Scientist: The target is a RiboL-PSP-HEPN domain-containing protein: MSISSNALRHSYRARLEALARKSPSDPEEQADWAKYVSVLISGYIEQSFKEILLEFVSSHEISRLDKYISDTWPESRNMKISNIDFILRSFDLSWSEKFNRWLESKDNYKSEINSLIASRNDIAHGKEANTTNVTLRSMRYRLAISLELIDELGSIIYGGNEESLIDELAS

The starting minibinder is: QRRRRREQARILIAAAAIMVHFVLDADDDDDHDHHHRLRPEATDALRTILELLEEYGDDTPDFVREIRSLLRRLQ

Predicted complex (target, then binder):
């Protein structure tokens, strides 16, 4: 319990912010860089949400459930908005209600996250797919949205700052 | 919150529902490839959850029905 307050998602976030600031001088290299970081951003969402859920589950001390979720979750699932919402509803309808209110308060966040996930899938299949909209600018915007998304998911599940809430639960 | 056992069972049901959702979502995305439609791992995991729920005793008959409903969806 206390060791979960040093969540890996915080260092992942710091790494992404550093990578996103870089601007290769050549335009073709900029596009490749944006695609690379976009793939990492989609992974950040998947791993960070999983980490938050595992912390929540661990607080209930259910035998084998941590391993069960870890084993069944890491397989490359699209963490598009509908899947996030389904997971939230499966645990608690109020989580889904808060999440949807937050999404409604934000212009284009749902579409930008879903487009990020679609681009990650297109990149994984080869660049003949429609990846021309993946630019440094769009990648940086989607990173900012993704960081807010993870912060909001933590807030919904724990009602505040993730580290503060985890520390509060541990005491 | 003295209903620790029921809360734990609710968490198990959520995990099961999530697993079934993602197995069926993958099948929808891959209409041409049906040989993974009924994942043996998913079925085995749901049966393991049933065993865990049995350890909780008679507090969870509604959750047992829910798991069986999820198993039927995997057919």
């Amino acid at each position: 319990m206390s060791i979960s307050s040093n969540a890996l998602r915080h260092s992942y976030r710091a790494r992404l912010e550093a990578l996103a600031r870089k601007s290769p001088s050549d335009p073709e290299e900029q596009a490749d860089w944006a695609k690379y970081v976009s793939v990492l951003i989609s992974g950040y969402i998947e791993q960070s949400f999983k980490e938050i859920l595992l912390e929540f589950v661990s607080s209930h001390e259910i035998s084998r459930l941590d391993k069960y979720i870890s084993d069944t979750w890491p397989e490359s699932r699209n963490m598009k908005i509908s899947n996030i919402d389904f997971i939230l509803r499966s645990f608690d309808l109020s989580w889904s209600e808060k999440f949807n209110r937050w999404l409604e308060s934000k212009d284009n966040y749902k579409s930008e996250i879903n487009s990020l996930i679609a681009s990650r899938n297109d990149i994984a299949h080869g660049k003949e797919a429609n990846t021309t909209n993946v630019t440094l600018r769009s990648m940086r915007y989607r990173l900012a949205i993704s960081l807010e998304l993870i912060d909001e998911l933590g807030s919904i599940i724990y009602g505040g700052n993730e580290e503060s809430l985890i520390d509060e639960l541990a005491s | 919150q003295r209903r620790r056992r029921r809360e734990q069972a609710r968490i198990l049901i959520a995990a099961a529902a999530i697993m079934v959702h993602f197995v069926l979502d993958a099948d929808d995305d891959d209409d041409h490839d049906h040989h993974h439609r009924l994942r043996p791992e998913a079925t085995d995991a749901l049966r393991t959850i049933l065993e865990l729920l049995e350890e909780y005793g008679d507090d969870t008959p509604d959750f047992v029905r829910e798991i069986r409903s999820l198993l039927r969806r995997l057919q």

Colleague: All structures and binding changes here come from a model's prediction of each variant's interface, not from measurement.

Scientist: The first step combines A14L and F22Y. What do the original residues touch, and what happens?

Colleague: Binder Ala14 rests against target Ser90 and Phe91. Binder Phe22 meets target Arg77, Asn83 and Ile87, its backbone hydrogen-bonding to Arg77. The variant is predicted to bind far worse and cannot be placed reliably. Leucine may crowd its site, but either replacement could be responsible.

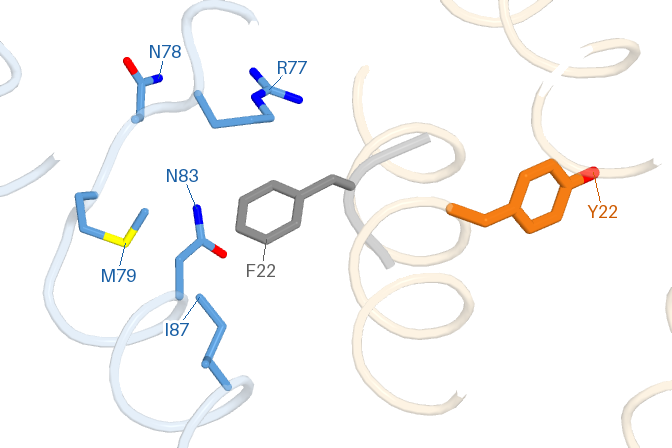
F22Y overlaid on the earlier pose, with the old side chain gray, the new orange, and target residues including Arg77, Asn83 and Ile87 blue. Each close-up shows one of several predicted models, with close polar atoms joined by dashes; the text follows the consensus of the predictions, so the two can differ.

Scientist: What about A15V with L38F?

Colleague: Ala15 grazes target Leu65; binder Leu38 has no consistent partner. The pair is predicted to boost binding and becomes the incumbent. Val15 reaches target Ile69 and Trp73, and binder Ala45 gains a backbone hydrogen bond to target Tyr68. The new Phe38 makes no lasting contact, so valine filling hydrophobic space is a plausible, unisolated explanation.

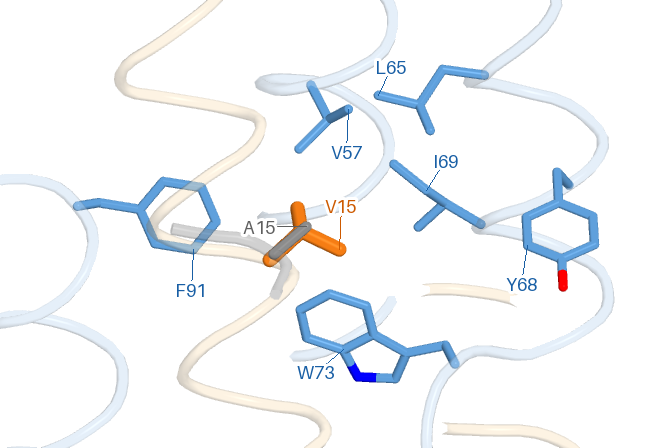
A15V among target residues including Leu65, Ile69 and Trp73.

Scientist: And A14S with D25L?

Colleague: Ala14 sits against target Ser90 and Phe91, while binder loop residue Asp25 brushes target Asn83. This is a predicted loss. Serine hydrogen-bonds to Ser90's backbone and still meets Phe91; leucine finds no partner. Burying a hydroxyl may cost more than the bond repays.

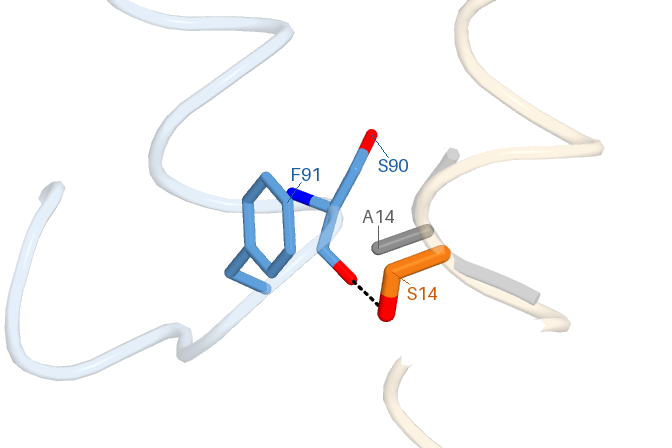
A14S beside target Ser90 and Phe91.

Scientist: How do H21F and E41L fare?

Colleague: His21 hydrogen-bonds to target Asn83 and leans on Phe86; binder Glu41 skims target Tyr68. Together the replacements are expected to reduce affinity. Phenylalanine keeps both neighbors but cannot make that hydrogen bond, which may matter. Leucine makes no stable contact, and binder Ala45 loses its hydrogen bond.

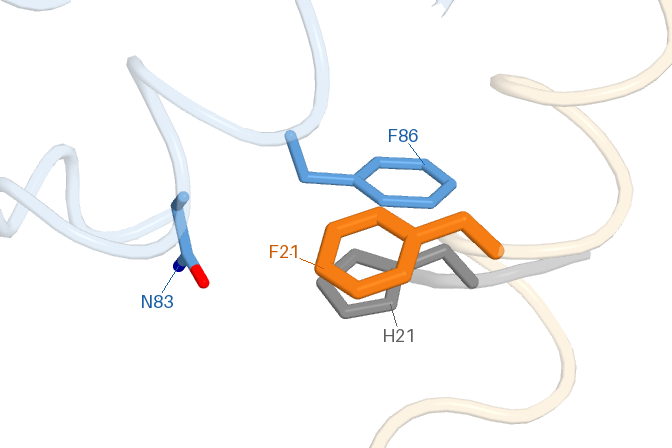
H21F beside target Asn83 and Phe86.

Scientist: What of A14Y with F22L?

Colleague: Ala14 adjoins target Ser90 and Phe91; the incumbent's Phe22 touches target Pro74, Ser76, Asn83 and Ile87. The predicted loss is large. Tyrosine keeps alanine's partners, leucine meets target Trp73, Pro74 and Ile87, and contacts appear elsewhere. These contacts don't explain the loss, though tyrosine may be too bulky.

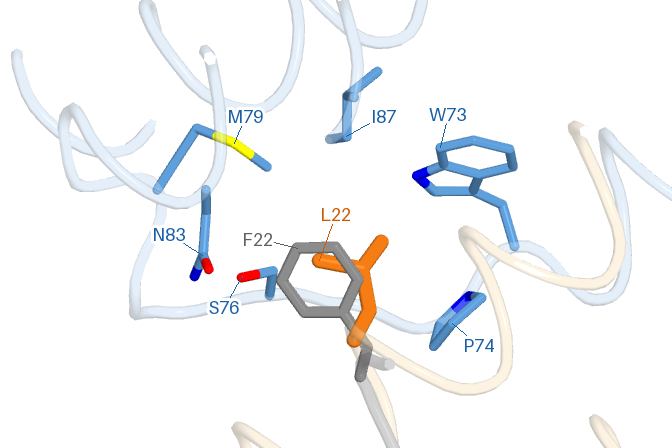
F22L near target Trp73, Pro74 and Ile87.

Scientist: And Q8I alone?

Colleague: Gln8 hydrogen-bonds to the backbone of target His60 and lies against Ile62. The replacement is predicted to be deleterious. Isoleucine retains the Ile62 contact but lacks the bonding amide, a likely cause. Binder Arg4 bonds to His60 instead, but other losses include binder Glu55's salt bridge to target Arg64.

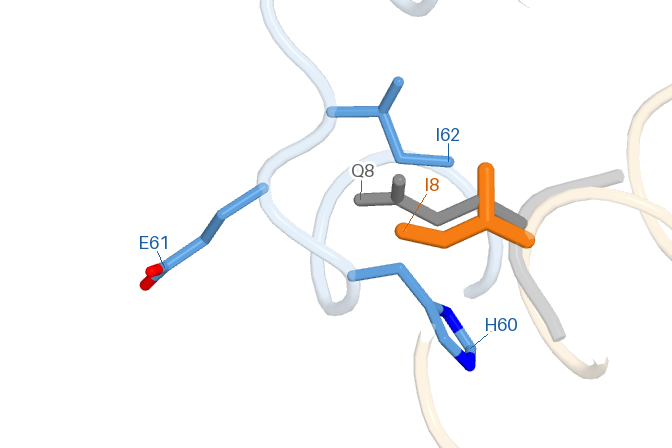
Q8I beside target His60, Glu61 and Ile62.

Scientist: What does H34N do?

Colleague: His34, in the binder's second helix, has no regular target partner. Predicted binding is essentially unchanged, so the incumbent stays. Asparagine finds no partner either, which probably explains it.

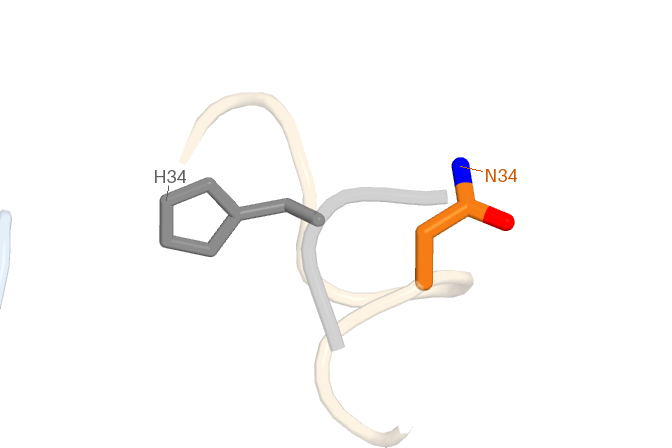
H34N, with the old binder overlaid on the new pose and no target residue close enough to draw.

Scientist: How about E7L with A14N?

Colleague: Glu7 just reaches target His60, and binder Ala14 faces target Ser90 and Phe91. The pair is predicted to diminish binding sharply. Yet leucine contacts target His60, Leu165 and Leu169, while asparagine keeps alanine's neighbors and bonds to Ser90's backbone. Every larger residue tried at 14 accompanies a loss, suggesting a tight fit, though none comes alone.

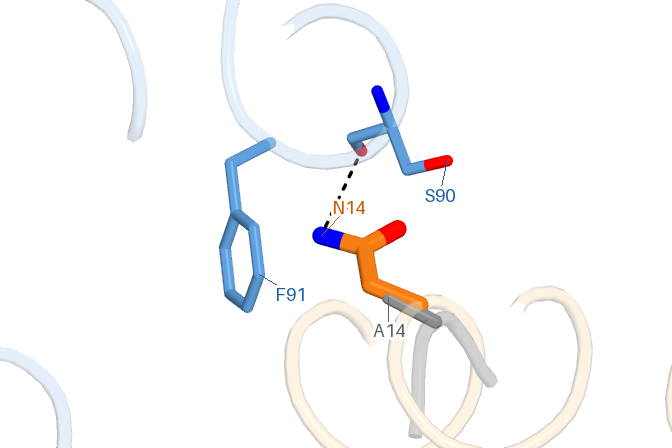
A14N beside target Ser90 and Phe91.

Scientist: And V15D with I18V?

Colleague: Val15 touches target Ile69 and Trp73; binder Ile18 nestles among target Trp73, Ile87, Ser90 and Phe91. This variant is predicted to bind worse. Aspartate keeps only Ile69, and the shorter valine only Trp73 and Ile87. Both added charge and reduced coverage probably suit this hydrophobic patch poorly.

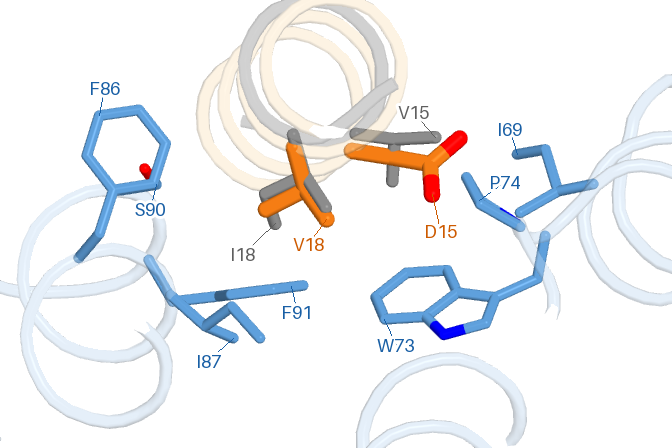
I18V and V15D near target Ile69, Trp73, Ile87 and Phe91.

Scientist: What happens with F22R and D30S?

Colleague: Phe22 lies against target Pro74, Ser76, Asn83 and Ile87; binder Asp30 grazes target His125. The step is predicted to be neutral and isn't kept. Arginine touches Pro74 and hydrogen-bonds to target Glu75's backbone, while serine has no partner. That bond may offset those lost by binder His21 and Ala45.

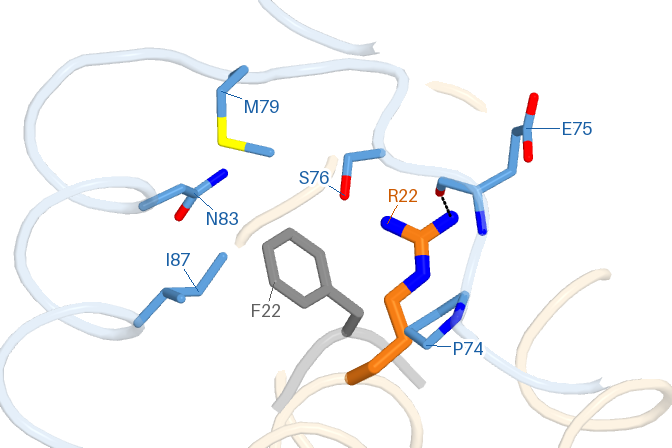
F22R near target Pro74, Glu75 and Asn83.

Scientist: And D31W?

Colleague: Asp31, in the binder's loop, makes no persistent target contact. Replacing it is expected to reduce affinity. Tryptophan only brushes target Glu75 and Arg77, while binder Ala45 loses its hydrogen bond and Glu55 its salt bridge. Perhaps the bulky ring shifts the binder's seating.

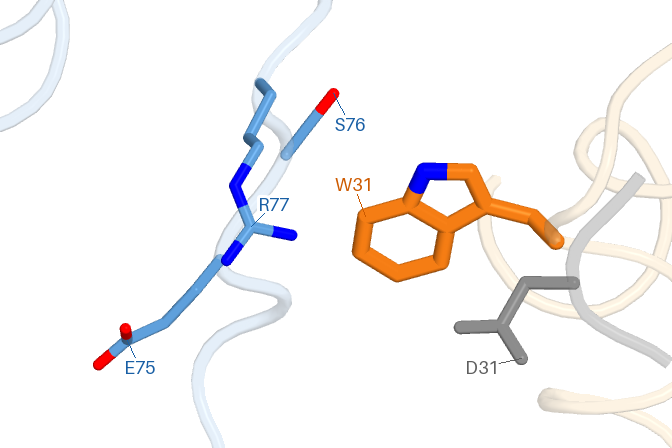
D31W near target Glu75, Ser76 and Arg77, with the old binder overlaid on the new pose.

Scientist: What about E41H with T48V?

Colleague: Both second-helix residues meet target Tyr68, Glu41 only faintly. This is a predicted gain, and both replacements carry forward. Histidine has no firm contact, while valine stays on Tyr68. Trading threonine's hydroxyl for a methyl may suit the aromatic ring, although the two effects aren't separated.

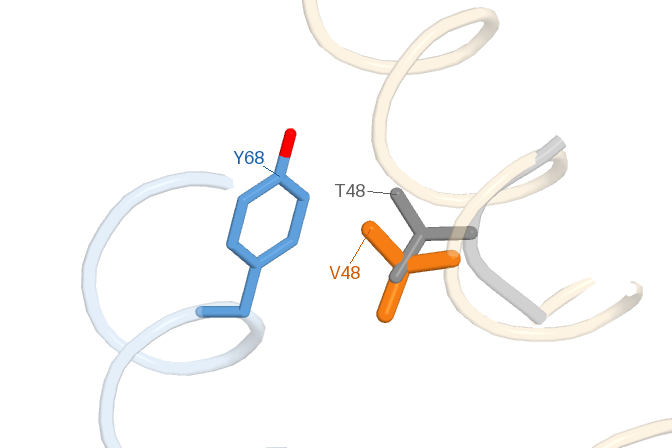
T48V beside target Tyr68.

Scientist: How does L52I fare?

Colleague: Leu52 lightly touches target Ile62, Ser63 and Arg64. The replacement is expected to enhance affinity and joins the incumbent. Isoleucine settles against Ile62, suggesting its branching fits that surface better.

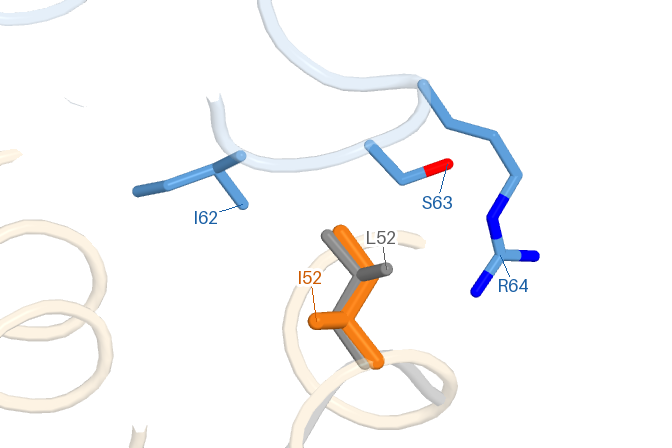
L52I beside target Ile62, Ser63 and Arg64.

Scientist: And M19F?

Colleague: Met19 rests on target Thr72. The variant is predicted to bind about equally well, so methionine stays. Phenylalanine adds target Trp73 and Pro74 as neighbors; the contacts don't explain why that brings no benefit.

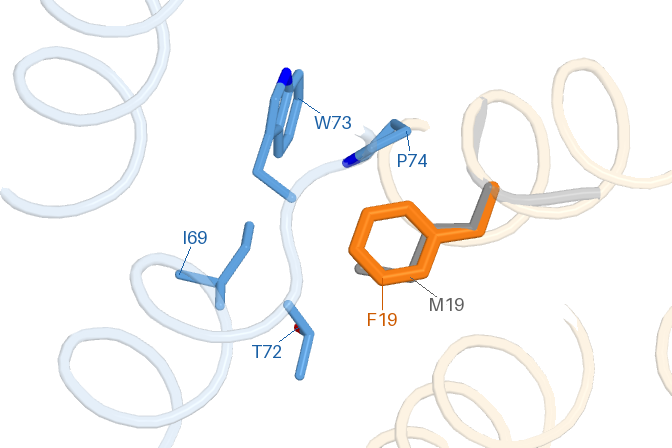
M19F near target Thr72, Trp73 and Pro74.

Scientist: What does R10K do?

Colleague: Arg10, on the binder's first helix, has no sustained target contact. The replacement is predicted to be neutral and is dropped. Lysine likewise stays clear and preserves the charge, presumably changing little.

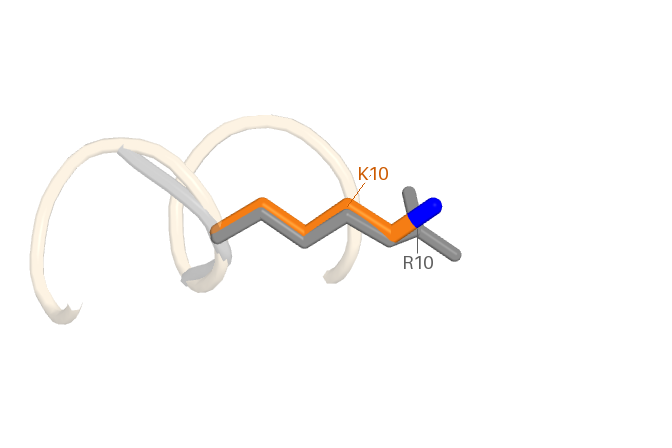
R10K, with no target residue close enough to draw.

Scientist: Which design is best overall?

Colleague: The one carrying A15V, L38F, E41H, T48V and L52I. It has a confidently modelled interface and is predicted to bind far better than the start: QRRRRREQARILIAVAAIMVHFVLDADDDDDHDHHHRFRPHATDALRVILEILEEYGDDTPDFVREIRSLLRRLQ

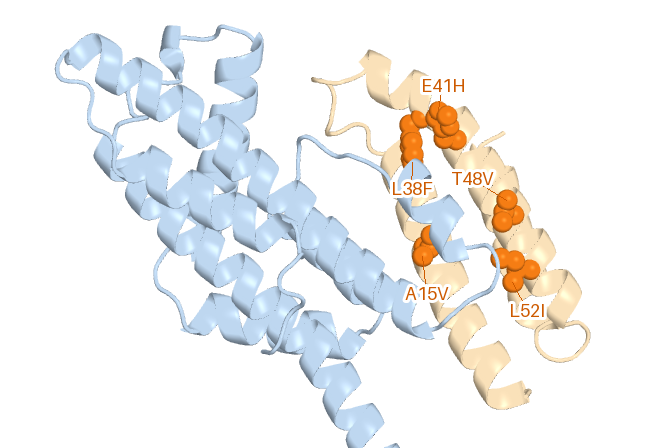
The final complex, with the target pale blue, the binder pale orange and side chains differing from the start as orange spheres.

Scientist: So what does this target want from a binder?

Colleague: The predictions favor a hydrophobic first-helix face, with binder Ile11, Leu12, Val15 and Ile18 covering a surface that includes target Ile62, Leu65, Ile69, Trp73 and Phe91. They favor small alanine at 14, and hydrogen bonders at either end: binder Gln8 for target His60's backbone, and binder His21 for target Asn83. Positions 19 and 22 appear more tolerant.

On the second helix, they favor branched hydrophobics, Val48 and Ile52, against target Tyr68 and Ile62 respectively. In the final model, binder Phe38 also reaches target Pro74, binder Glu51 and Glu55 pair with target Arg64, and binder Asp31 with target Arg77.

They disfavor isoleucine at 8 and tryptophan at 31. With less certainty, because those replacements come in pairs, they also argue against enlarging 14, charging 15, shortening 18 or removing the hydrogen bond at 21.